# Designing a nanobody against a KEOPS complex subunit

The target was a KEOPS complex subunit, or possibly one domain of it, from a Nitrososphaeria archaeon.

Target sequence: MRASASIRIKFCSEEEARSILRAVEPDNAPLPPGLSIEATLDGSTLSFEVLCDRGPESLLSTIDDLLSSIQLAEKTICKRAAKV

Starting nanobody, numbered sequentially along the chain: QVQLVETGGGLVQAGGSLRLSCAASGRTSGIDSMAWFRQAPGTEREFVALIAPSGFKLYADSVKGRFVISRDNDKNMAYLQMNSLKSEDTAIYYCGAGSHDEDDDIVDDDAYDYWGQGTQVTVSS

Co-folded model of the target and the binder:
């Protein structure tokens, strides 16, 4: 079954959002057949569109991997990100 | 050493479509991502889209939903399908390629080692 998800994350800064992009890219390669990941950068916001022909369990696993990669990259970068 | 050659530019009316191609030759084994940037007169070069070897794609917000990037790794080709073109899309379009370090800002043109000479896209209204 075909399943899709949209994920939108606003980071503290454009610099953080851009740094996350490089970290996420290596973790997503290679993509198996039937899986598509696209991103859009808008200032400090990243939007991901994930499409999977393999059904909802494969989609959820891909989302978990993506979010884990973002979380790991954020821990490496992010201690300086939040300040108000 | 990598050579990049862009083709497919031209004059098109607003709402029209063009497809750009970028052919890479030479020592292409060191290339991670291929990207399209564009530059209008009097502006800095602006990120448009990239595609990683995995098939991961990244778009600038200004082209989201209108442009589609793709690549053929066997032929060392990247493509940019441009739909619903607007006058603000008028620019010289450049294909860039490079190997990226962990700290590279992949939407910055400094992250790319190789560039084509560009192809002009002109959108008339």

All structures here were computed, and every effect on binding is a prediction drawn from them, not a measurement.

## CDR2 and the target's loop and strand

Round 1 made the mutations S54N, Y59F and V107L in the starting nanobody, the first template. In CDR2, S54 grazed the target's N28–L31 loop, while Y59 lay on strand residue E38 and made backbone hydrogen bonds to A39 and L41. In CDR3, V107 touched target R18 and L41. The variant ranked worse for predicted binding and was dropped. N54 gained a hydrogen bond to the A29 backbone, but binder residues 59, 61 and 107 all lost contact with L41, which may have outweighed that gain.

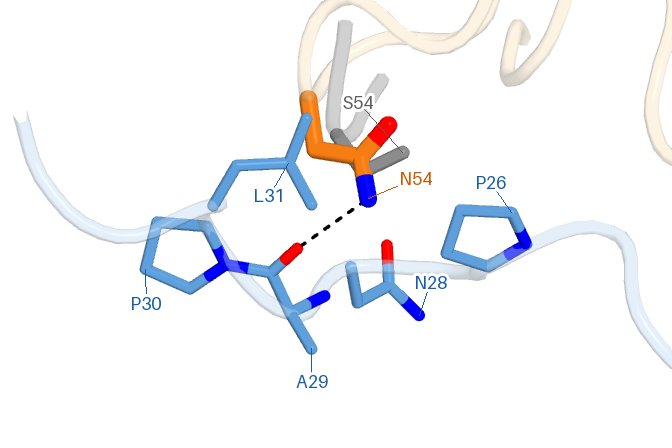
S54N beside target P26 and N28–L31, with the old side chain gray, the new one orange and target residues blue. Each close-up shows one of several predicted models, with close polar atoms joined by dashes; the text follows the consensus of the predictions, so the two can differ.

Round 2 combined S54N with S33T and H100S. Besides the light loop contact of S54, the template had hydrogen bonds from S33 to target E25 and from the H100 backbone to target R22. Predicted affinity decreased, so the template stayed. The variant could not be placed reliably, leaving the cause unknown.

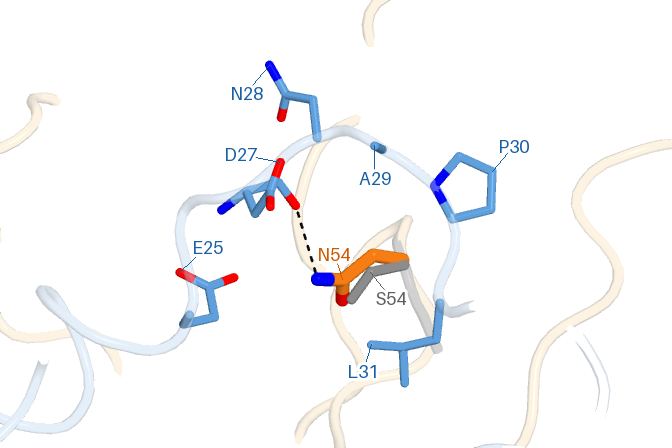
S54N with target E25 and D27–L31.

Round 3 tried F56Y, Y59L and D105E. F56 rested on target I37 and A39, Y59 paired with the strand, and D105 formed a salt bridge with R18 on the target helix. The set was predicted to diminish binding greatly and was discarded. With no dependable pose, the loss could not be assigned to any one mutation.

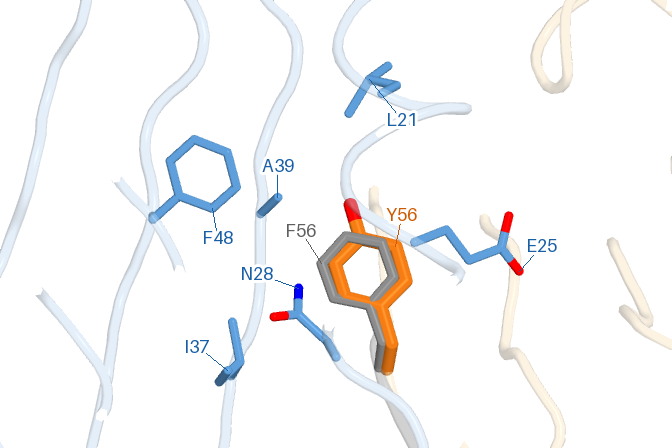
F56Y laid onto the template's pose, near target L21, E25, I37 and A39.

Round 4 brought together S54N, F56Y and I106R. S54 skimmed the loop, F56 covered I37 and A39, and I106 lay against helix residues L21 and R22. Predicted affinity increased, and this variant became the template. N54 hydrogen-bonded to the backbone of target D27 and A29. Y56 kept the ring's nonpolar contacts and added a hydrogen bond to E25, while R106 formed a salt bridge with E25 and bonded to the P26 backbone. Supplying donors to an acidic loop with available backbone oxygens probably helped, although no mutation was tested alone.

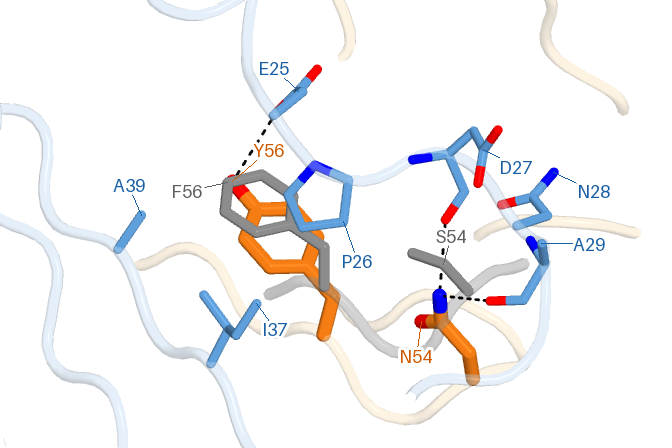
F56Y and S54N with target E25–A29, I37 and A39.

Round 5 returned to Y59F and V107L. In the new template, Y59 made backbone bonds to target A39 and L41, and V107 only brushed R18 and L41. The pair was predicted to boost binding, and both were carried forward. F59 lay against E38 and kept the A39 bond, and L107 reached R18, perhaps because leucine is longer than valine. The backbone bonds to L41 vanished, as in round 1, so their loss was not always decisive. All three mutations from that round were now in the template, suggesting that their value depended on the accompanying Y56 and R106.

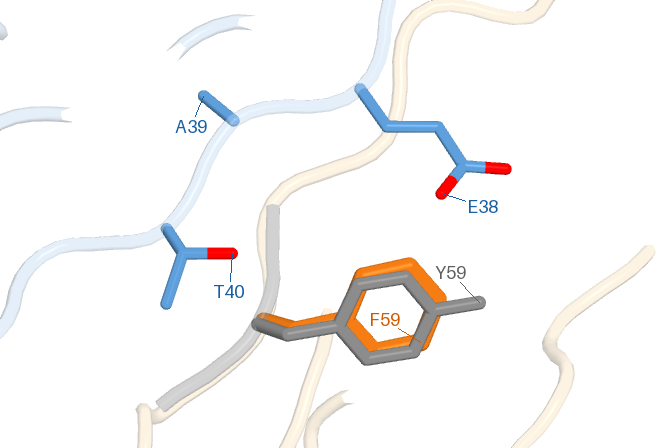
Y59F beside target E38, A39 and T40.

Round 6 introduced N54A, E102Q and R106Y. N54 bonded to the backbone of target P26 and A29, E102 had only marginal contact with R22 and N28, and R106 formed salt bridges with E25 and D27. Predicted affinity decreased sharply, and the template was retained. No trustworthy pose emerged, but removing both the amide and the positive charge plausibly weakened the hold on the loop.

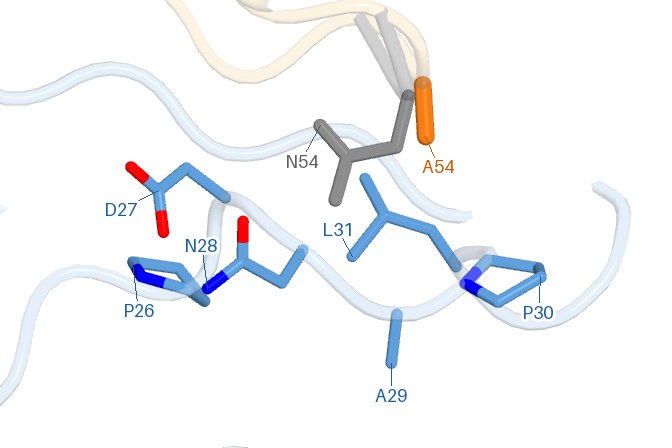
N54A superimposed on the template's pose, beside target P26–L31.

## Where CDR2 and CDR3 meet the helix

Round 7 tested P53N, L58F and D105W. P53 scarcely reached target D27, L58 sat against L21 and A39, and D105 made salt bridges with R18 and R22. This design ranked worse in the predictions and was set aside. F58 extended to T40 and L41, while W105 spread over R18, L21 and R22 and hydrogen-bonded to E25. The added bulk may not have repaid the loss of an acid facing the helix arginines.

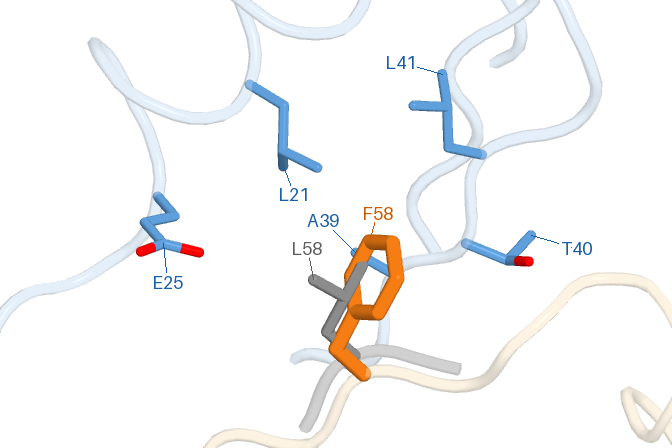
L58F among target L21, E25 and A39–L41.

Round 8 changed CDR2 with Y56N, L58I and F59W. Y56 hydrogen-bonded to target E25 and spanned loop and strand, L58 touched L21 and A39, and F59 lay on E38. A large decrease in affinity was predicted, and none was kept. The binding pose was uncertain. Asparagine probably could not cover the surface that Y56 did, though either other mutation could also have interfered.

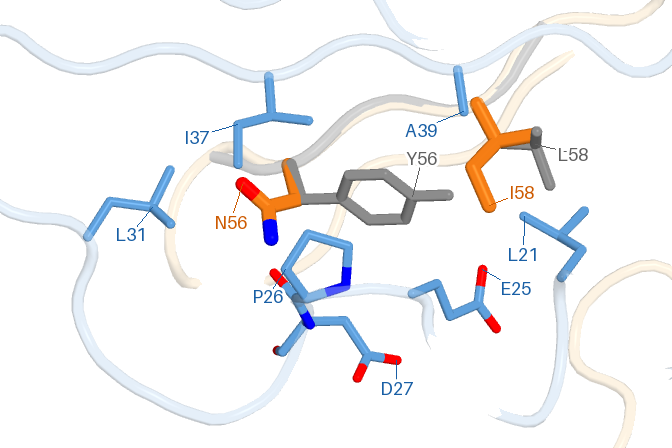
Y56N and L58I laid onto the template's pose, near target L21, E25, I37 and A39.

Round 9 altered CDR3 with D104Y, R106N and L107D. D104 was barely in reach of target R22, R106 paired with E25 and D27, and L107 leaned on R18. The combination was predicted to diminish binding severely, leaving the template unchanged. No convincing complex was modeled. Likely costs were the missing charge at 106 and the replacement of a nonpolar contact by an acid at 107.

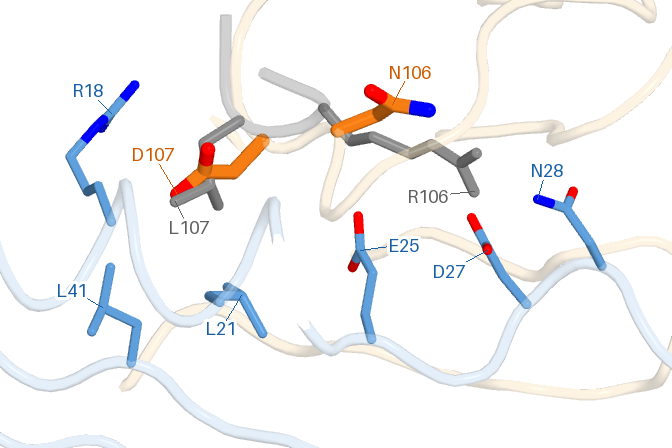
R106N and L107D overlaid on the template's pose, near target R18, L21, E25 and D27.

Round 10 paired Y56H with D104R. Y56 bonded to target E25 and covered I37 and A39, whereas D104 just skirted R22. The variant ranked far worse for predicted binding and was dropped. Its placement was unresolved, but histidine is shorter and more polar than tyrosine, and R104 might also have been repelled by R22.

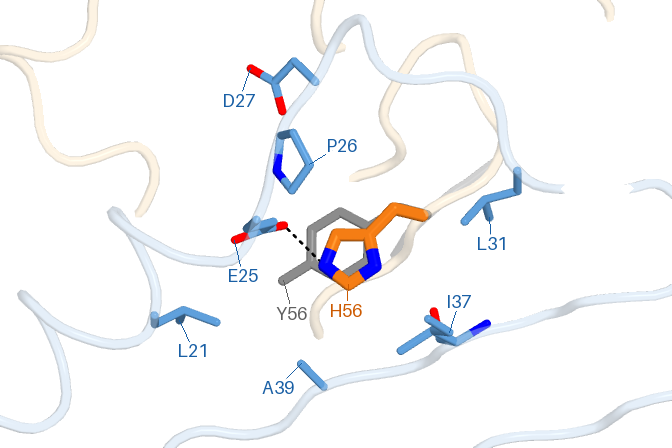
Y56H with target E25–D27, I37 and A39.

Round 11 made F59Y, R106P and L107V. F59 contacted target E38 and A39, R106 held E25 and D27, and L107 touched R18. Predicted affinity decreased, and the template stood. The contacts with L41 returned, but P106 lay on L21 and R22 with no salt bridge, and Y56 lost its hydrogen bond to E25. Restoring the strand contacts apparently did not compensate for releasing that glutamate.

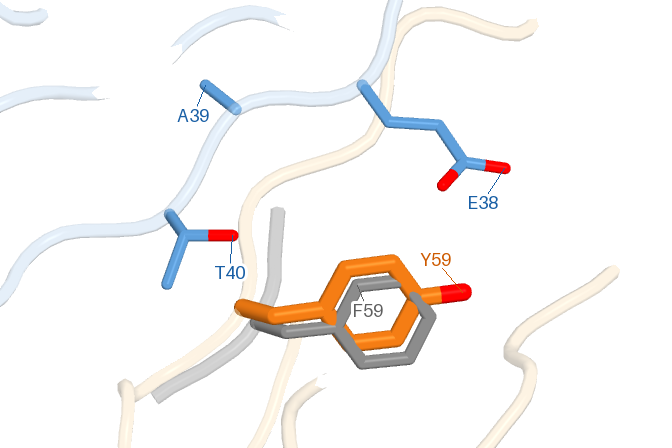
F59Y next to target E38, A39 and T40.

Round 12 repeated F59Y, now with D104A. F59 lay along target E38 and A39, and D104 grazed R22. Predicted binding was essentially unchanged, so neither was adopted. Both new residues made the same contacts as their predecessors. Unless their effects cancelled, the hydroxyl at 59 and the acid at 104 mattered little, which hinted that V107L had supplied the gain in round 5.

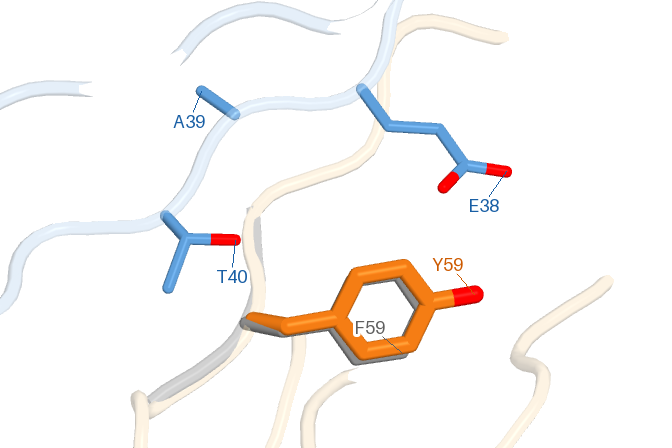
F59Y against the target's E38–T40 segment.

## CDR3 and the wider interface

Round 13 combined P53R, H100Y and D103R. P53 lightly touched target D27, H100 had no persistent target contact, and the D103 backbone hydrogen-bonded to R22. Together they were predicted to boost binding, and all three entered the template. Y100 settled against D27 and N28, whereas R53 had no lasting partner and R103 only brushed R22. The new ring contact was the most visible explanation, though added positive charge might also have suited the acidic loop.

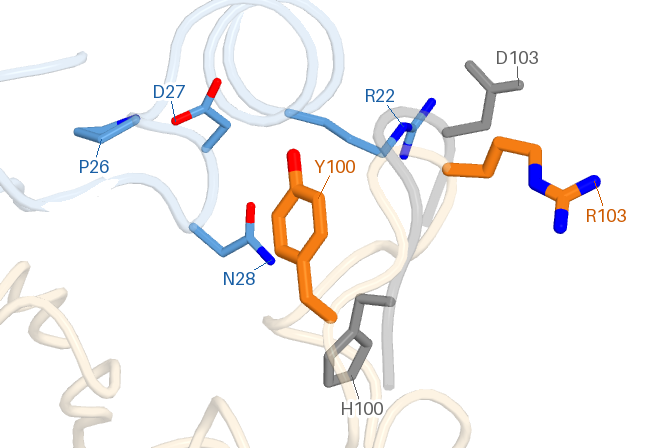
H100Y and D103R with target R22 and P26–N28.

Round 14 tried E102P, R103D and R106P. E102 and R103 hardly met target R22, while R106 bound E25 and the P26 backbone. Predicted affinity decreased steeply, and the variant was rejected. P106 touched only R22, Y56 again lost its bond to E25, and Y100 slipped off N28. As in round 11, proline at 106 accompanied a looser hold on the loop. The other mutations may have deepened the loss.

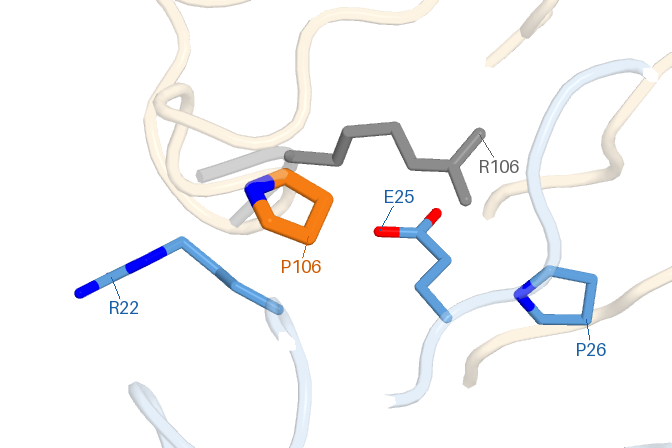
R106P near target R22, E25 and P26.

Round 15 introduced D32H, L58V and L107Y. D32, in CDR1, skimmed target N28, L58 contacted L21 and A39, and L107 rested on R18. The design ranked far worse in predicted affinity and was not kept. Without a reliable pose the reason was unclear, though valine may have been too short at 58, or tyrosine too bulky at 107.

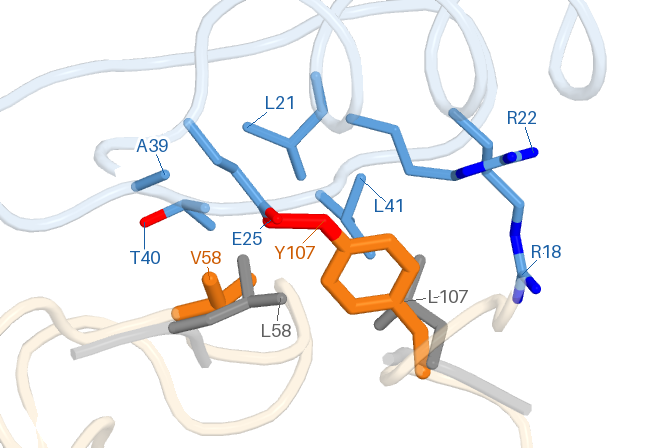
L107Y and L58V with target R18, L21, R22 and A39–L41.

Round 16 shortened CDR2 side chains with N54S, L58G and F59A. N54 bonded to the backbone of target D27 and A29, L58 bridged L21 and A39, and F59 covered E38. These mutations were predicted to diminish binding greatly, so the template remained. The model found no clear docking position, consistent with stripping away much of CDR2's contact surface.

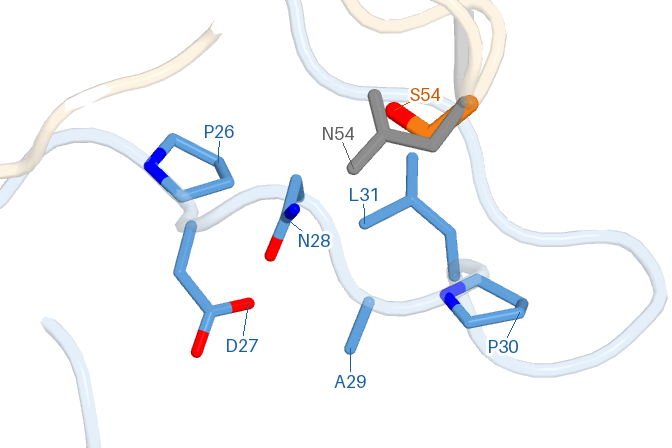
N54S placed on the template's pose, beside target P26–L31.

Round 17 tested Y56W and E102Y. Y56 hydrogen-bonded to target E25 and lay on P26, I37 and A39, while E102 barely reached R22. Predicted affinity fell a long way, and both were discarded. The pose was again uncertain. Tryptophan lacks the hydroxyl and may have crowded the site, but E102Y could not be excluded as the cause.

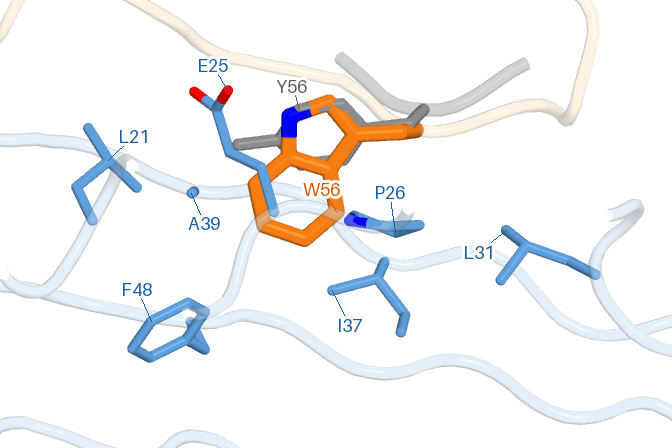
Y56W among target L21, E25, P26, I37 and A39.

## The interface as a whole

The best design came from round 13 and carried P53R, S54N, F56Y, Y59F, H100Y, D103R, I106R and V107L. It ranked far better than the start for predicted binding, and its interface was modeled with moderate confidence.

Final sequence: QVQLVETGGGLVQAGGSLRLSCAASGRTSGIDSMAWFRQAPGTEREFVALIARNGYKLFADSVKGRFVISRDNDKNMAYLQMNSLKSEDTAIYYCGAGSYDERDDRLDDDAYDYWGQGTQVTVSS

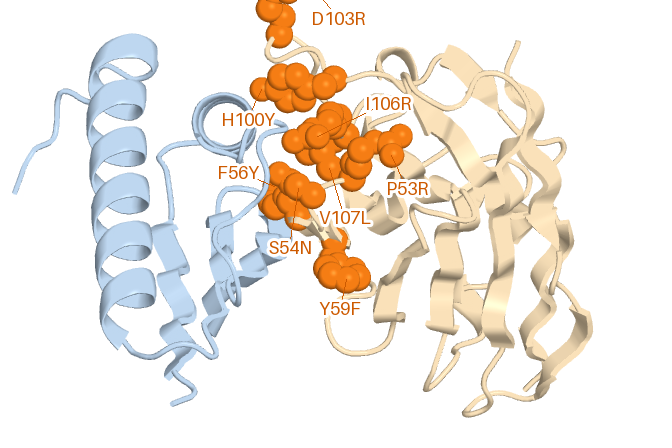
The final complex, with the target pale blue, the binder pale orange and side chains that differ from the start as orange spheres.

The predictions favored a binder that engaged the target's loop, strand and helix together, although mutations came in groups and individual preferences remained inferences. The acidic loop suited an amide at binder position 54 to bond with its backbone, tyrosine at 56 and arginine at 106 to hold E25, and an aromatic ring at 100 against D27 and N28. The strand suited backbone pairing with K57 and residue 59, where phenylalanine or tyrosine served, and leucine at 58 linking A39 to helix residue L21. Helix residue R18 suited aspartate at 105 and leucine at 107.

The modeled results argued against giving up the charge at 106, exchanging Y56 for asparagine, histidine or tryptophan, shrinking the CDR2 contact residues, or trading the salt bridge at 105 for bulk.